# Designing a minibinder for a Pseudomonas aeruginosa CoA-binding protein

A tyrosine stands between an arginine and a histidine on one helix of the target, a CoA-binding protein from Pseudomonas aeruginosa. Nearby lie largely hydrophobic strands.

Target: MSANHSQQLIDAPRFASLTPLIEPRSVAVIGASSDPTRIGGRPIAYMLRHGYAGQILPVNPNRAEIQGLPAFASVAELPQAPDVAIVAVPAPQVLETVRALGRQGARSAIVFSSGFSEVGEAGAAMQDAVVAAAREYGMRLLGPSAL

Starting binder, 80 residues: EFYFELYFDDDDEDKKLFKIFEKAVEKIEKKKGEELDDDEKMMLFLHLLAFLWAKGGSKIWKNMNEKDIEELLDQFEKSL

Backbone model:
Amino acid sequence: MSANHSQQLIDAPRFASLTPLIEPRSVAVIGASSDPTRIGGRPIAYMLRHGYAGQILPVNPNRAEIQGLPAFASVAELPQAPDVAIVAVPAPQVLETVRALGRQGARSAIVFSSGFSEVGEAGAAMQDAVVAAAREYGMRLLGPSAL
Amino acid sequence: EFYFELYFDDDDEDKKLFKIFEKAVEKIEKKKGEELDDDEKMMLFLHLLAFLWAKGGSKIWKNMNEKDIEELLDQFEKSL
Repeated sequence: MSANHSQQLIDAPRFASLTPLIEPRSVAVIGASSDPTRIGGRPIAYMLRHGYAGQILPVNPNRAEIQGLPAFASVAELPQAPDVAIVAVPAPQVLETVRALGRQGARSAIVFSSGFSEVGEAGAAMQDAVVAAAREYGMRLLGPSAL
Repeated sequence: EFYFELYFDDDDEDKKLFKIFEKAVEKIEKKKGEELDDDEKMMLFLHLLAFLWAKGGSKIWKNMNEKDIEELLDQFEKSL
């Protein structure tokens, strides 16, 4: 008798909803920084500055606290699937980070990692792999090439 | 230059978000007298998102007409 595992995966229509990106109840920042001027620190600083009411979930393996907020050591340790995940890790870590977010059920990811342009032709292949990973998990993706 | 945004979009609300962002870029560039580079645009986009999320997300901008968008962007610019 086959297991009804498709129910968990079929909730994919909800990932197609625009609500997670437009009206997130939680925002994870992967590669979070205590320095509010760095890529991993600016989104946290902006959300705090403007009074974002949802959960801010910083992820940094080396810090228990980021900008006054409790931090998590990894994507796997997040208490729930984030509606939006801002990916601010170095370019070589982006692909696995997106895969980890997919496994965690993140609804959307915004990739702001530096260094994609530094990879040149390999950067295009990496971008394709990241898109394919997001598609595999039904996760919406906004990358550095979008802006 | 860059083409992998929102690869899985249904796109009506995402299109409005990006139209608001494009208008924000135009407003800032006109005031500065020069174009923003990609890093500056990424940071402006993150700032705009945080601003919009704090104002109640889609409840505020989802049904905005052009005049409402202009007023929103005036507020955003002042918050910079």

All structures and outcomes here are model predictions, so experiments might show something different. Each mutant carries swaps in the binder and is compared with the parent, the best design so far.

## Trp53Ile, Gly57Ser, Trp61Phe

Q: Binder Trp53, in helix 2, hydrogen-bonds to the target's Leu21 backbone amid Pro24, Val27, Met47 and Tyr52. Binder Trp61 touches target Ile22. Do these swaps improve affinity?

A: No, predicted affinity drops sharply, and the parent stays. No reliable pose emerges. Losing Trp53's ring and hydrogen bond is a plausible cause, though not an isolated one.

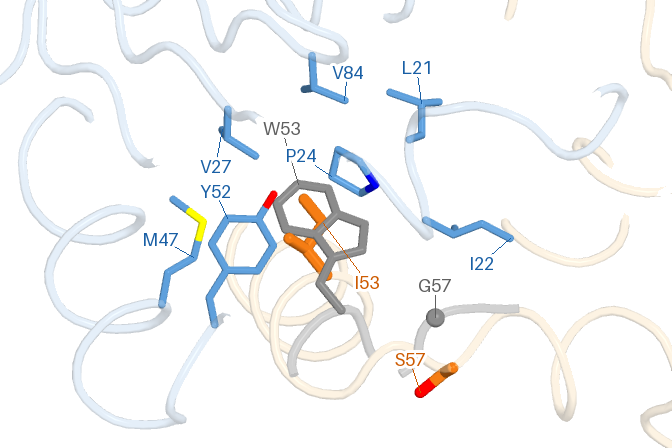
Trp53Ile and Gly57Ser (old side chain gray, new orange) near target Leu21, Pro24 and Tyr52 (blue). Throughout, dashed lines are the polar contacts of just the one model drawn; the description keeps to bonds found in a majority of the models.

## Glu5Lys, His47Glu, Ala50Ile

Q: In helix 2, binder His47 meets target Tyr46 and His50, while binder Ala50 meets target Tyr46 and Met47. Does this mutant strengthen or weaken the complex?

A: It strengthens the modelled complex and becomes the parent. Glu47 forms a salt bridge with target Arg42, and Ile50 also reaches target Pro43. Charge pairing and fuller packing may both help.

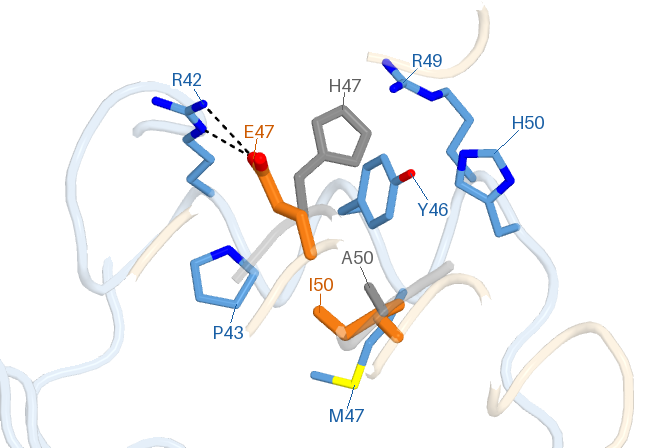
Ala50Ile and His47Glu near target Arg42, Pro43 and Tyr46.

## Tyr3Asp, Lys5Tyr, Tyr7Arg, Asp9Glu

Q: Binder Tyr7, in a loop, contacts target Arg140 and Leu141. Should I expect binding to stay intact or change?

A: Expect it to stay intact; the parent remains. Tyr5 gains target Val131, perhaps offsetting repulsion between the new Arg7 and target Arg135.

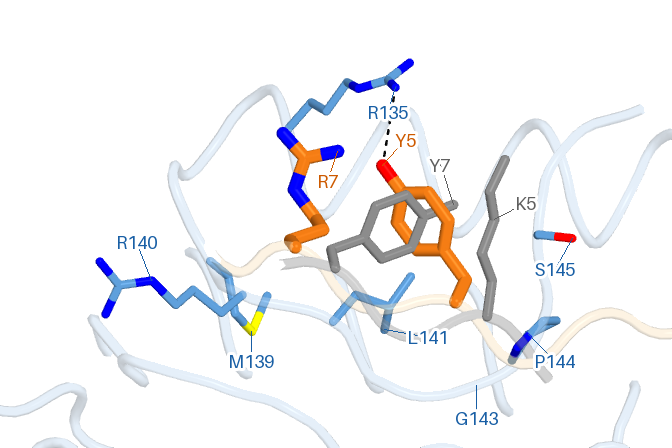
Tyr7Arg and Lys5Tyr near target Arg135, Arg140 and Ser145.

## Phe2Trp, Lys5Tyr, Leu17Ile

Q: Binder Phe2, Lys5 and Leu17 only graze target Pro144, Leu141 and Ile22, respectively. How do their swaps rate?

A: Neutral, the prediction suggests, and they are dropped. None of the replacements makes firm contact.

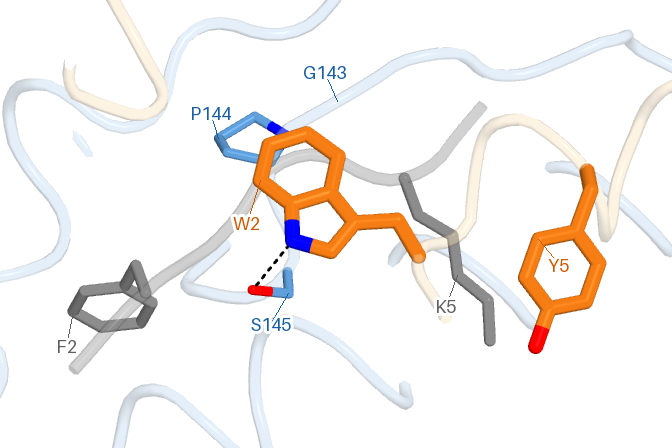
Phe2Trp and Lys5Tyr near target Pro144, with the old binder overlaid on the new pose.

## Lys5Asn, Tyr7Asp, Gly57Phe, Trp61Lys

Q: Binder Tyr7 rests on target Leu141, and binder Trp61, in helix 3, on target Ile22. Which way does binding move?

A: Neither way, as computed, so the parent stays. Both contacts fade, but the shifted pose adds backbone hydrogen bonds to target Gly143 and Ser145, which may compensate.

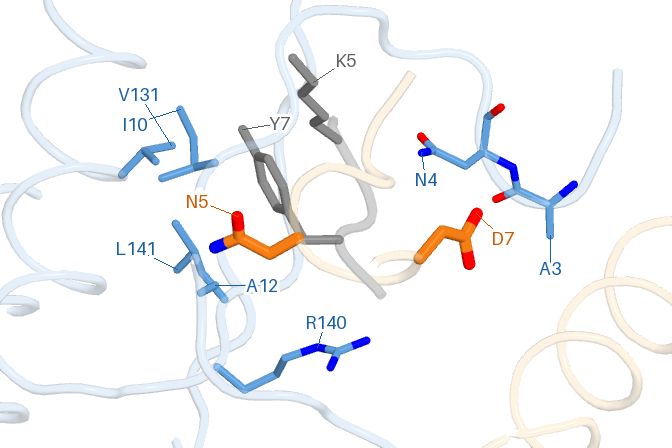
Tyr7Asp and Lys5Asn near target Arg140 and Leu141, with the old binder overlaid on the new pose.

## Tyr3Leu, Met43Tyr, Phe45Ile, Leu46Trp

Q: In helix 2, binder Leu46 nestles against target Pro43, Ile86 and Phe112, and binder Met43 against target Ile39. Is binding up, down or flat?

A: Down, by prediction; the parent stays. Trp46 trades target Phe112 for Met47, and Tyr43 loses target Ile39. The larger rings may fit this surface poorly.

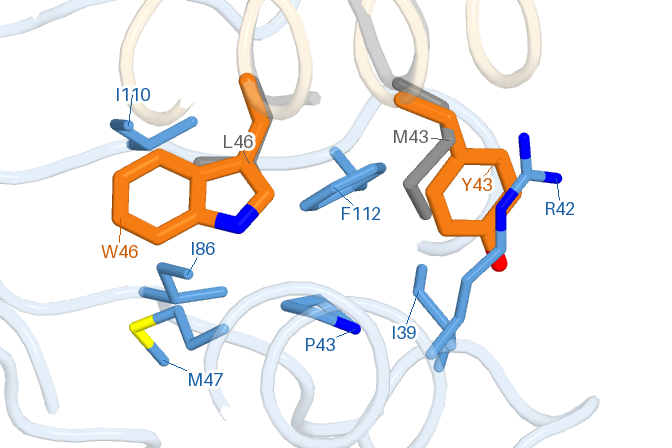
Leu46Trp and Met43Tyr near target Ile39, Ile86 and Phe112.

## Asp39Glu, Glu47Asp, Ala54Ile, Ser58Ala

Q: In order, the old residues contact target Ser113, Arg42, His50 and Glu23. Could you tell me whether affinity improves?

A: Yes, predicted affinity improves, making this the parent. Ile54 adds target Tyr52, Ala58 adds target Ile22, and Asp47 keeps the salt bridge. The extra hydrophobic packing may outweigh the hydrogen bonds lost at binder position 39.

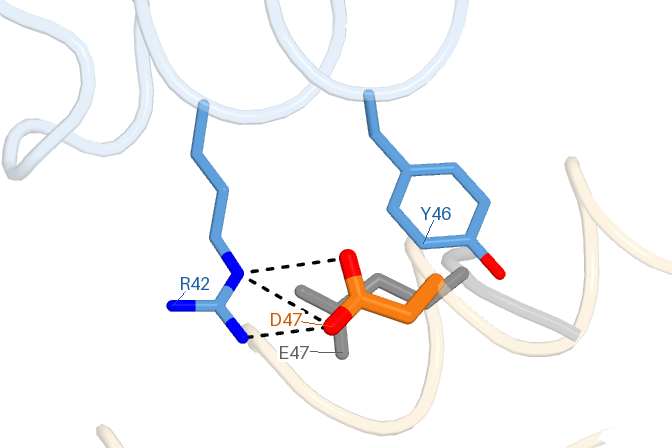
Glu47Asp beside target Arg42 and Tyr46.

## Phe2Ile, Tyr7Asp, Met43Phe, Ile50Phe

Q: Binder Tyr7 now touches target Gln127, Val131 and Leu141; binder Ile50 touches target Pro43, Tyr46 and Met47. Is the complex strengthened or weakened?

A: Greatly weakened in the model, so the parent stays. Asp7 loses the tyrosine's contacts, and Phe50 trades target Met47 for Ile86. Since an earlier parent tolerated Tyr7Asp, crowding along helix 2 is a reasonable suspect.

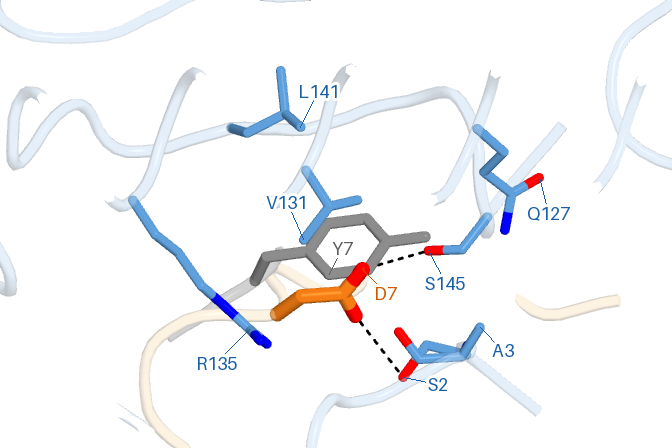
Tyr7Asp near target Gln127, Val131 and Arg135.

## Tyr7Leu, Phe8Trp, Leu46Arg, Gly57Ala

Q: Binder Leu46 sits among target Ile39, Pro43, Ile86 and Phe112. Should binding hold or change?

A: It is predicted to change much for the worse, and the swaps are dropped. The pose shifts, and Arg46 brings positive charge into a hydrophobic patch near target Arg42, probably at a high cost.

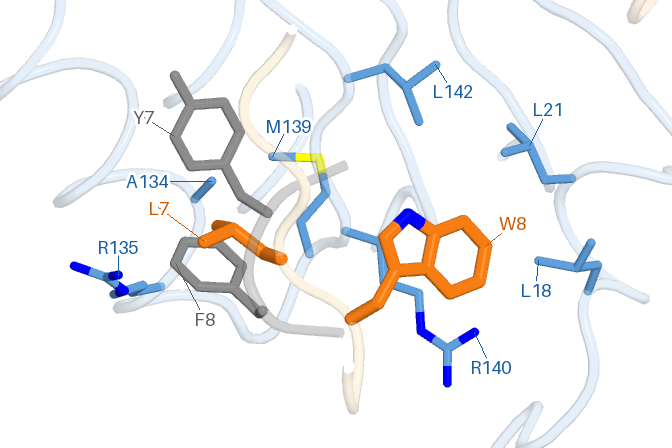
Tyr7Leu and Phe8Trp near target Leu18, Arg135 and Arg140.

## Met42Leu, Gly57Asp, Phe76Tyr, Leu80Lys

Q: Binder Met42, in helix 2, leans on target Phe112; the other three only brush the target. How does this mutant rate?

A: Likely harmful, as modelled; the parent stays. Leu42 keeps that contact, while Asp57 lies near target Glu23 and might repel it. The contacts offer no clear explanation.

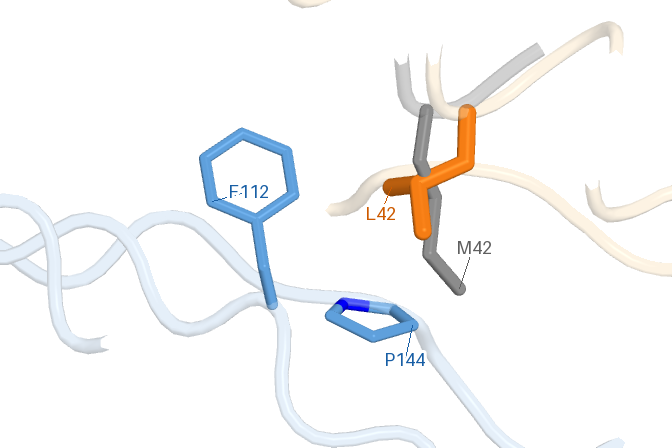
Met42Leu beside target Phe112 and Pro144.

## Phe4Met, Asp47Met, Leu49Asn, Ala58Glu

Q: Phe4, on the binder's strand, touches target Phe112, and binder Asp47 pairs with target Arg42. In which direction does binding go?

A: No change is predicted, and the parent remains. Met4 moves toward target Pro144. The binder's new Met47 lies against target Arg42 and Tyr46, suggesting that packing can replace the salt bridge.

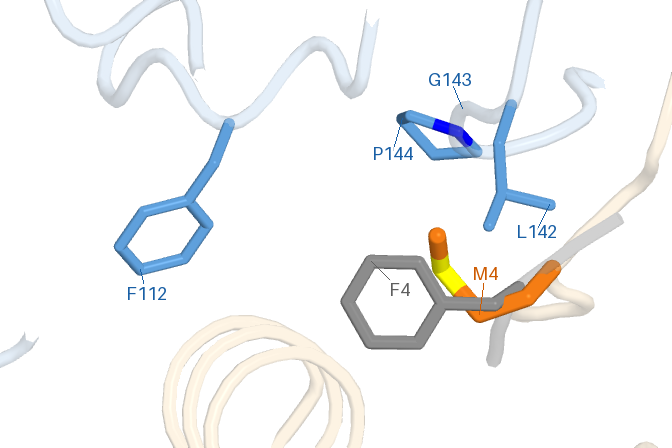
Phe4Met near target Phe112, Gly143 and Pro144.

## Lys5Ile, Leu6Thr, Glu13Lys, Phe76Tyr

Q: On the strand, binder Lys5 shares a backbone hydrogen bond with target Gly143, and binder Leu6 touches target Leu21 and Leu142. Up, down or flat?

A: Computed binding goes down; the parent stays. That bond disappears and Thr6 loses target Leu21, suggesting a loosened strand. Phe76Tyr, again in a weaker mutant, could also contribute.

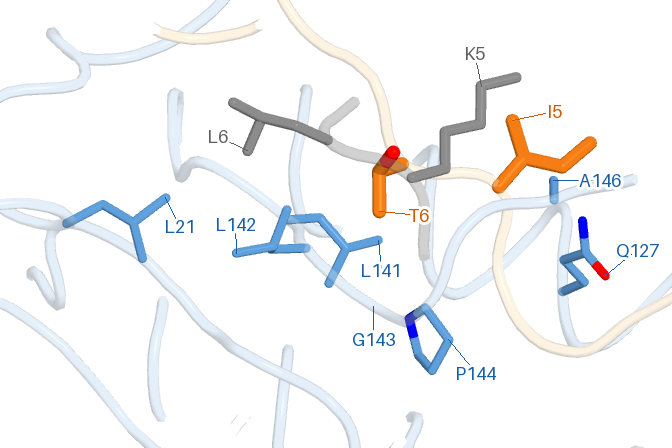
Leu6Thr and Lys5Ile near target Leu21, Leu142 and Gly143.

## Leu6Trp, Gly57Phe

Q: Binder Leu6 contacts target Leu21 and Leu142, while binder Gly57 skims target Ile22. Do larger side chains improve affinity?

A: No, predicted affinity is steady, and the parent stays. Trp6 also reaches target Leu18 and Leu141, so there seems to be room for bulk but little reward.

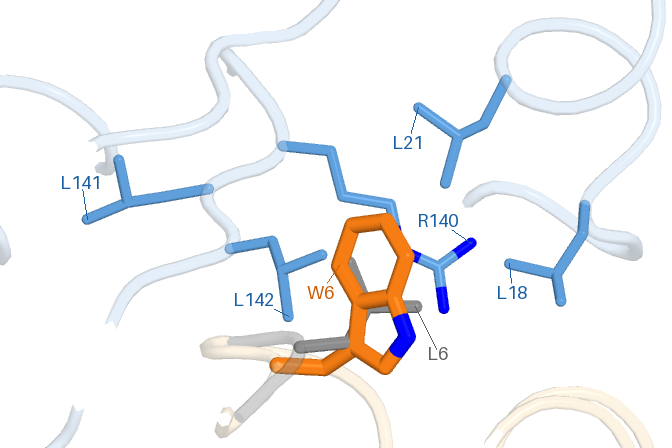
Leu6Trp among target Leu18, Leu21 and Leu142.

## Phe4Val, Tyr7Glu

Q: Binder Phe4 and Tyr7 lie against target Phe112 and Val131, respectively. Does replacing both rings strengthen or weaken the complex?

A: Neither, in the model; the parent remains. Packing is lost, but Glu7 forms a salt bridge with target Arg135 that may make up for it.

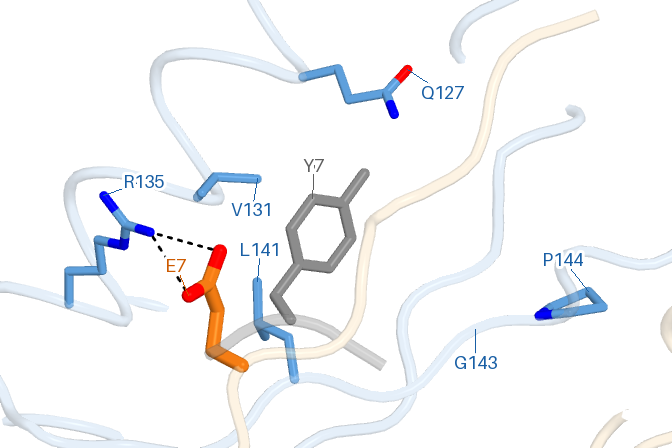
Tyr7Glu near target Val131 and Arg135.

## Phe2Leu, Leu49Val

Q: Binder Phe2 grazes target Ser145, and binder Leu49 grazes target Leu21 and Ile110. Should I expect a change in binding?

A: No, expect it to stay intact, so the parent stays. Leu2 picks up target Pro144, but both positions appear peripheral.

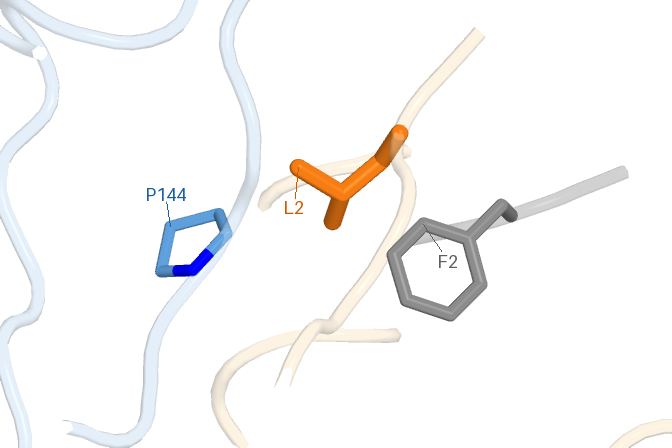
Phe2Leu beside target Pro144, with the old binder overlaid on the new pose.

## Asp47Leu, Leu80Trp

Q: Binder Asp47 pairs with target Arg42, and the binder's terminal Leu80 brushes target Tyr46. How do these swaps rate?

A: Most likely neutral, as computed, and they are not kept. Leu47 rests on target Arg42 and Tyr46, and Trp80's backbone hydrogen-bonds to that arginine. Again the salt bridge looks replaceable.

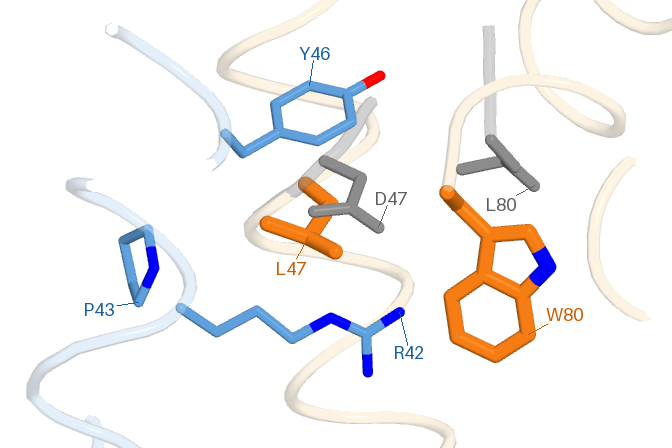
Asp47Leu and Leu80Trp near target Arg42 and Tyr46.

## Lys62Arg, Ser79Thr

Q: Binder Ser79, in helix 4, hydrogen-bonds to target Tyr46 and His50; binder Lys62 makes no lasting contact. Which way does binding move?

A: Upward, by prediction, giving a new parent. Thr79 keeps both bonds and adds packing against both rings. Its extra methyl group is the likelier cause, since Arg62 stays off the interface.

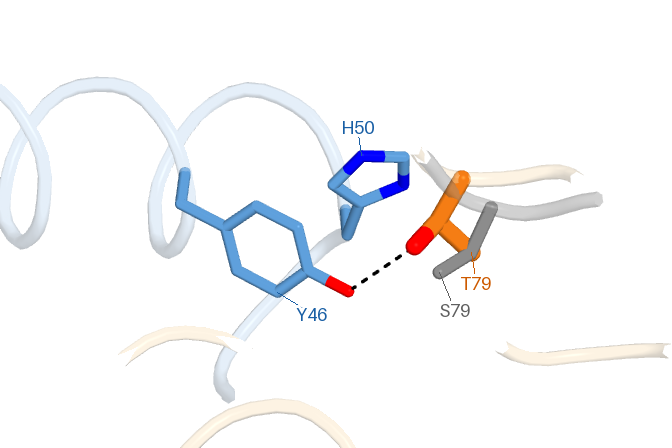
Ser79Thr beside target Tyr46 and His50.

## Glu1Gln, Phe4Met, Phe8Asp

Q: Binder Phe8, in a loop, lies on target Val131, Ala134 and Arg135, and binder Phe4 on target Phe112 and Leu142. Up, down or flat?

A: Modelled binding goes up, and the swaps are kept. Asp8 forms a salt bridge with target Arg135, touches Phe15 and bonds through its backbone to Arg140. Met4 adds target Gly143. An acid plausibly suits this arginine-rich corner, though its effect is not isolated.

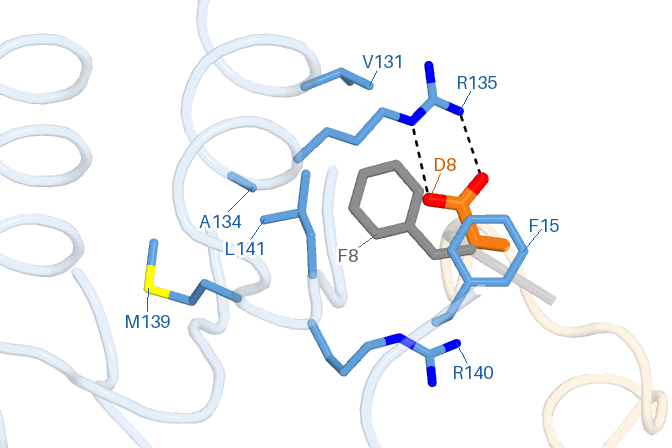
Phe8Asp near target Phe15, Arg135 and Arg140.

## Asp9Ser, Glu22Asp, Leu46Ile

Q: Of these binder residues, only Leu46 makes firm contact, with target Ile39, Pro43, Ile86 and Phe112. Does affinity improve?

A: No, predicted affinity holds steady, and the parent stays. Ile46 retains target Ile86 and Phe112, so a similarly sized hydrophobic residue apparently suffices.

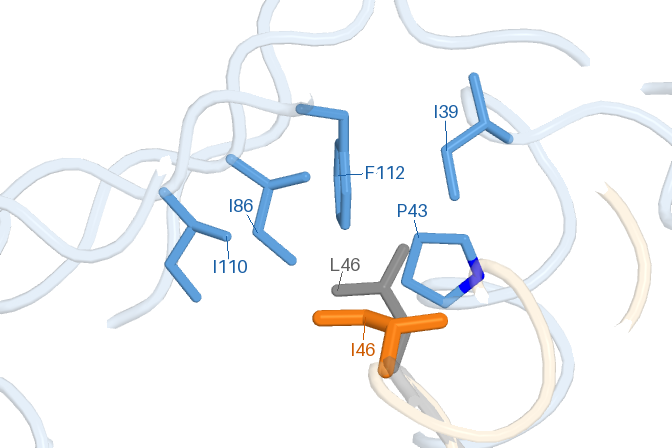
Leu46Ile near target Ile86 and Phe112.

## What this target wants

The best design is the Glu1Gln, Phe4Met, Phe8Asp mutant, predicted to bind far better than the start. It inherits Lys5, Glu39, Asp47, Ile50, Ile54, Ala58, Arg62 and Thr79.

Final binder: QFYMKLYDDDDDEDKKLFKIFEKAVEKIEKKKGEELDDEEKMMLFLDLLIFLWIKGGAKIWRNMNEKDIEELLDQFEKTL

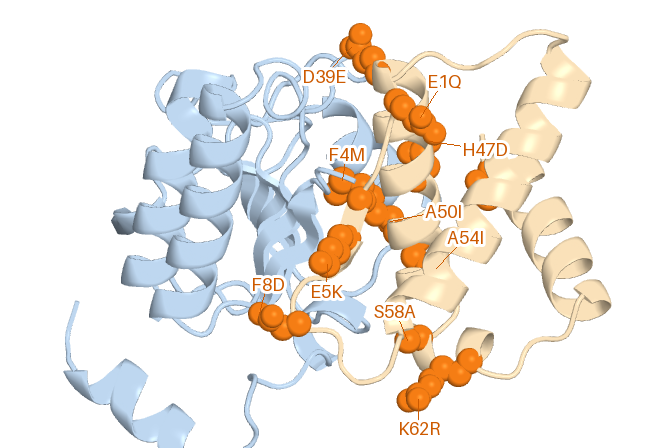
The final complex, with the target pale blue, the binder pale orange and side chains changed from the start as orange spheres.

The predictions favor a hydrophobic face on binder helix 2: leucine or isoleucine at 46, isoleucine at 50 and 54, and tryptophan at 53. Binder position 47 accepts an acid or a hydrophobic chain against target Arg42, and threonine at 79 suits target Tyr46 and His50.

They also favor a binder strand that pairs with the backbone of target Leu141 and Gly143, with a sizeable hydrophobic residue at binder position 6 and an acid at 8 facing target Arg135.

Because the swaps came in groups, the warnings are inferences: in the binder, avoid removing Trp53, placing positive charge at 46, adding aromatic bulk at 43, 46 or 50, or disturbing the strand pairing.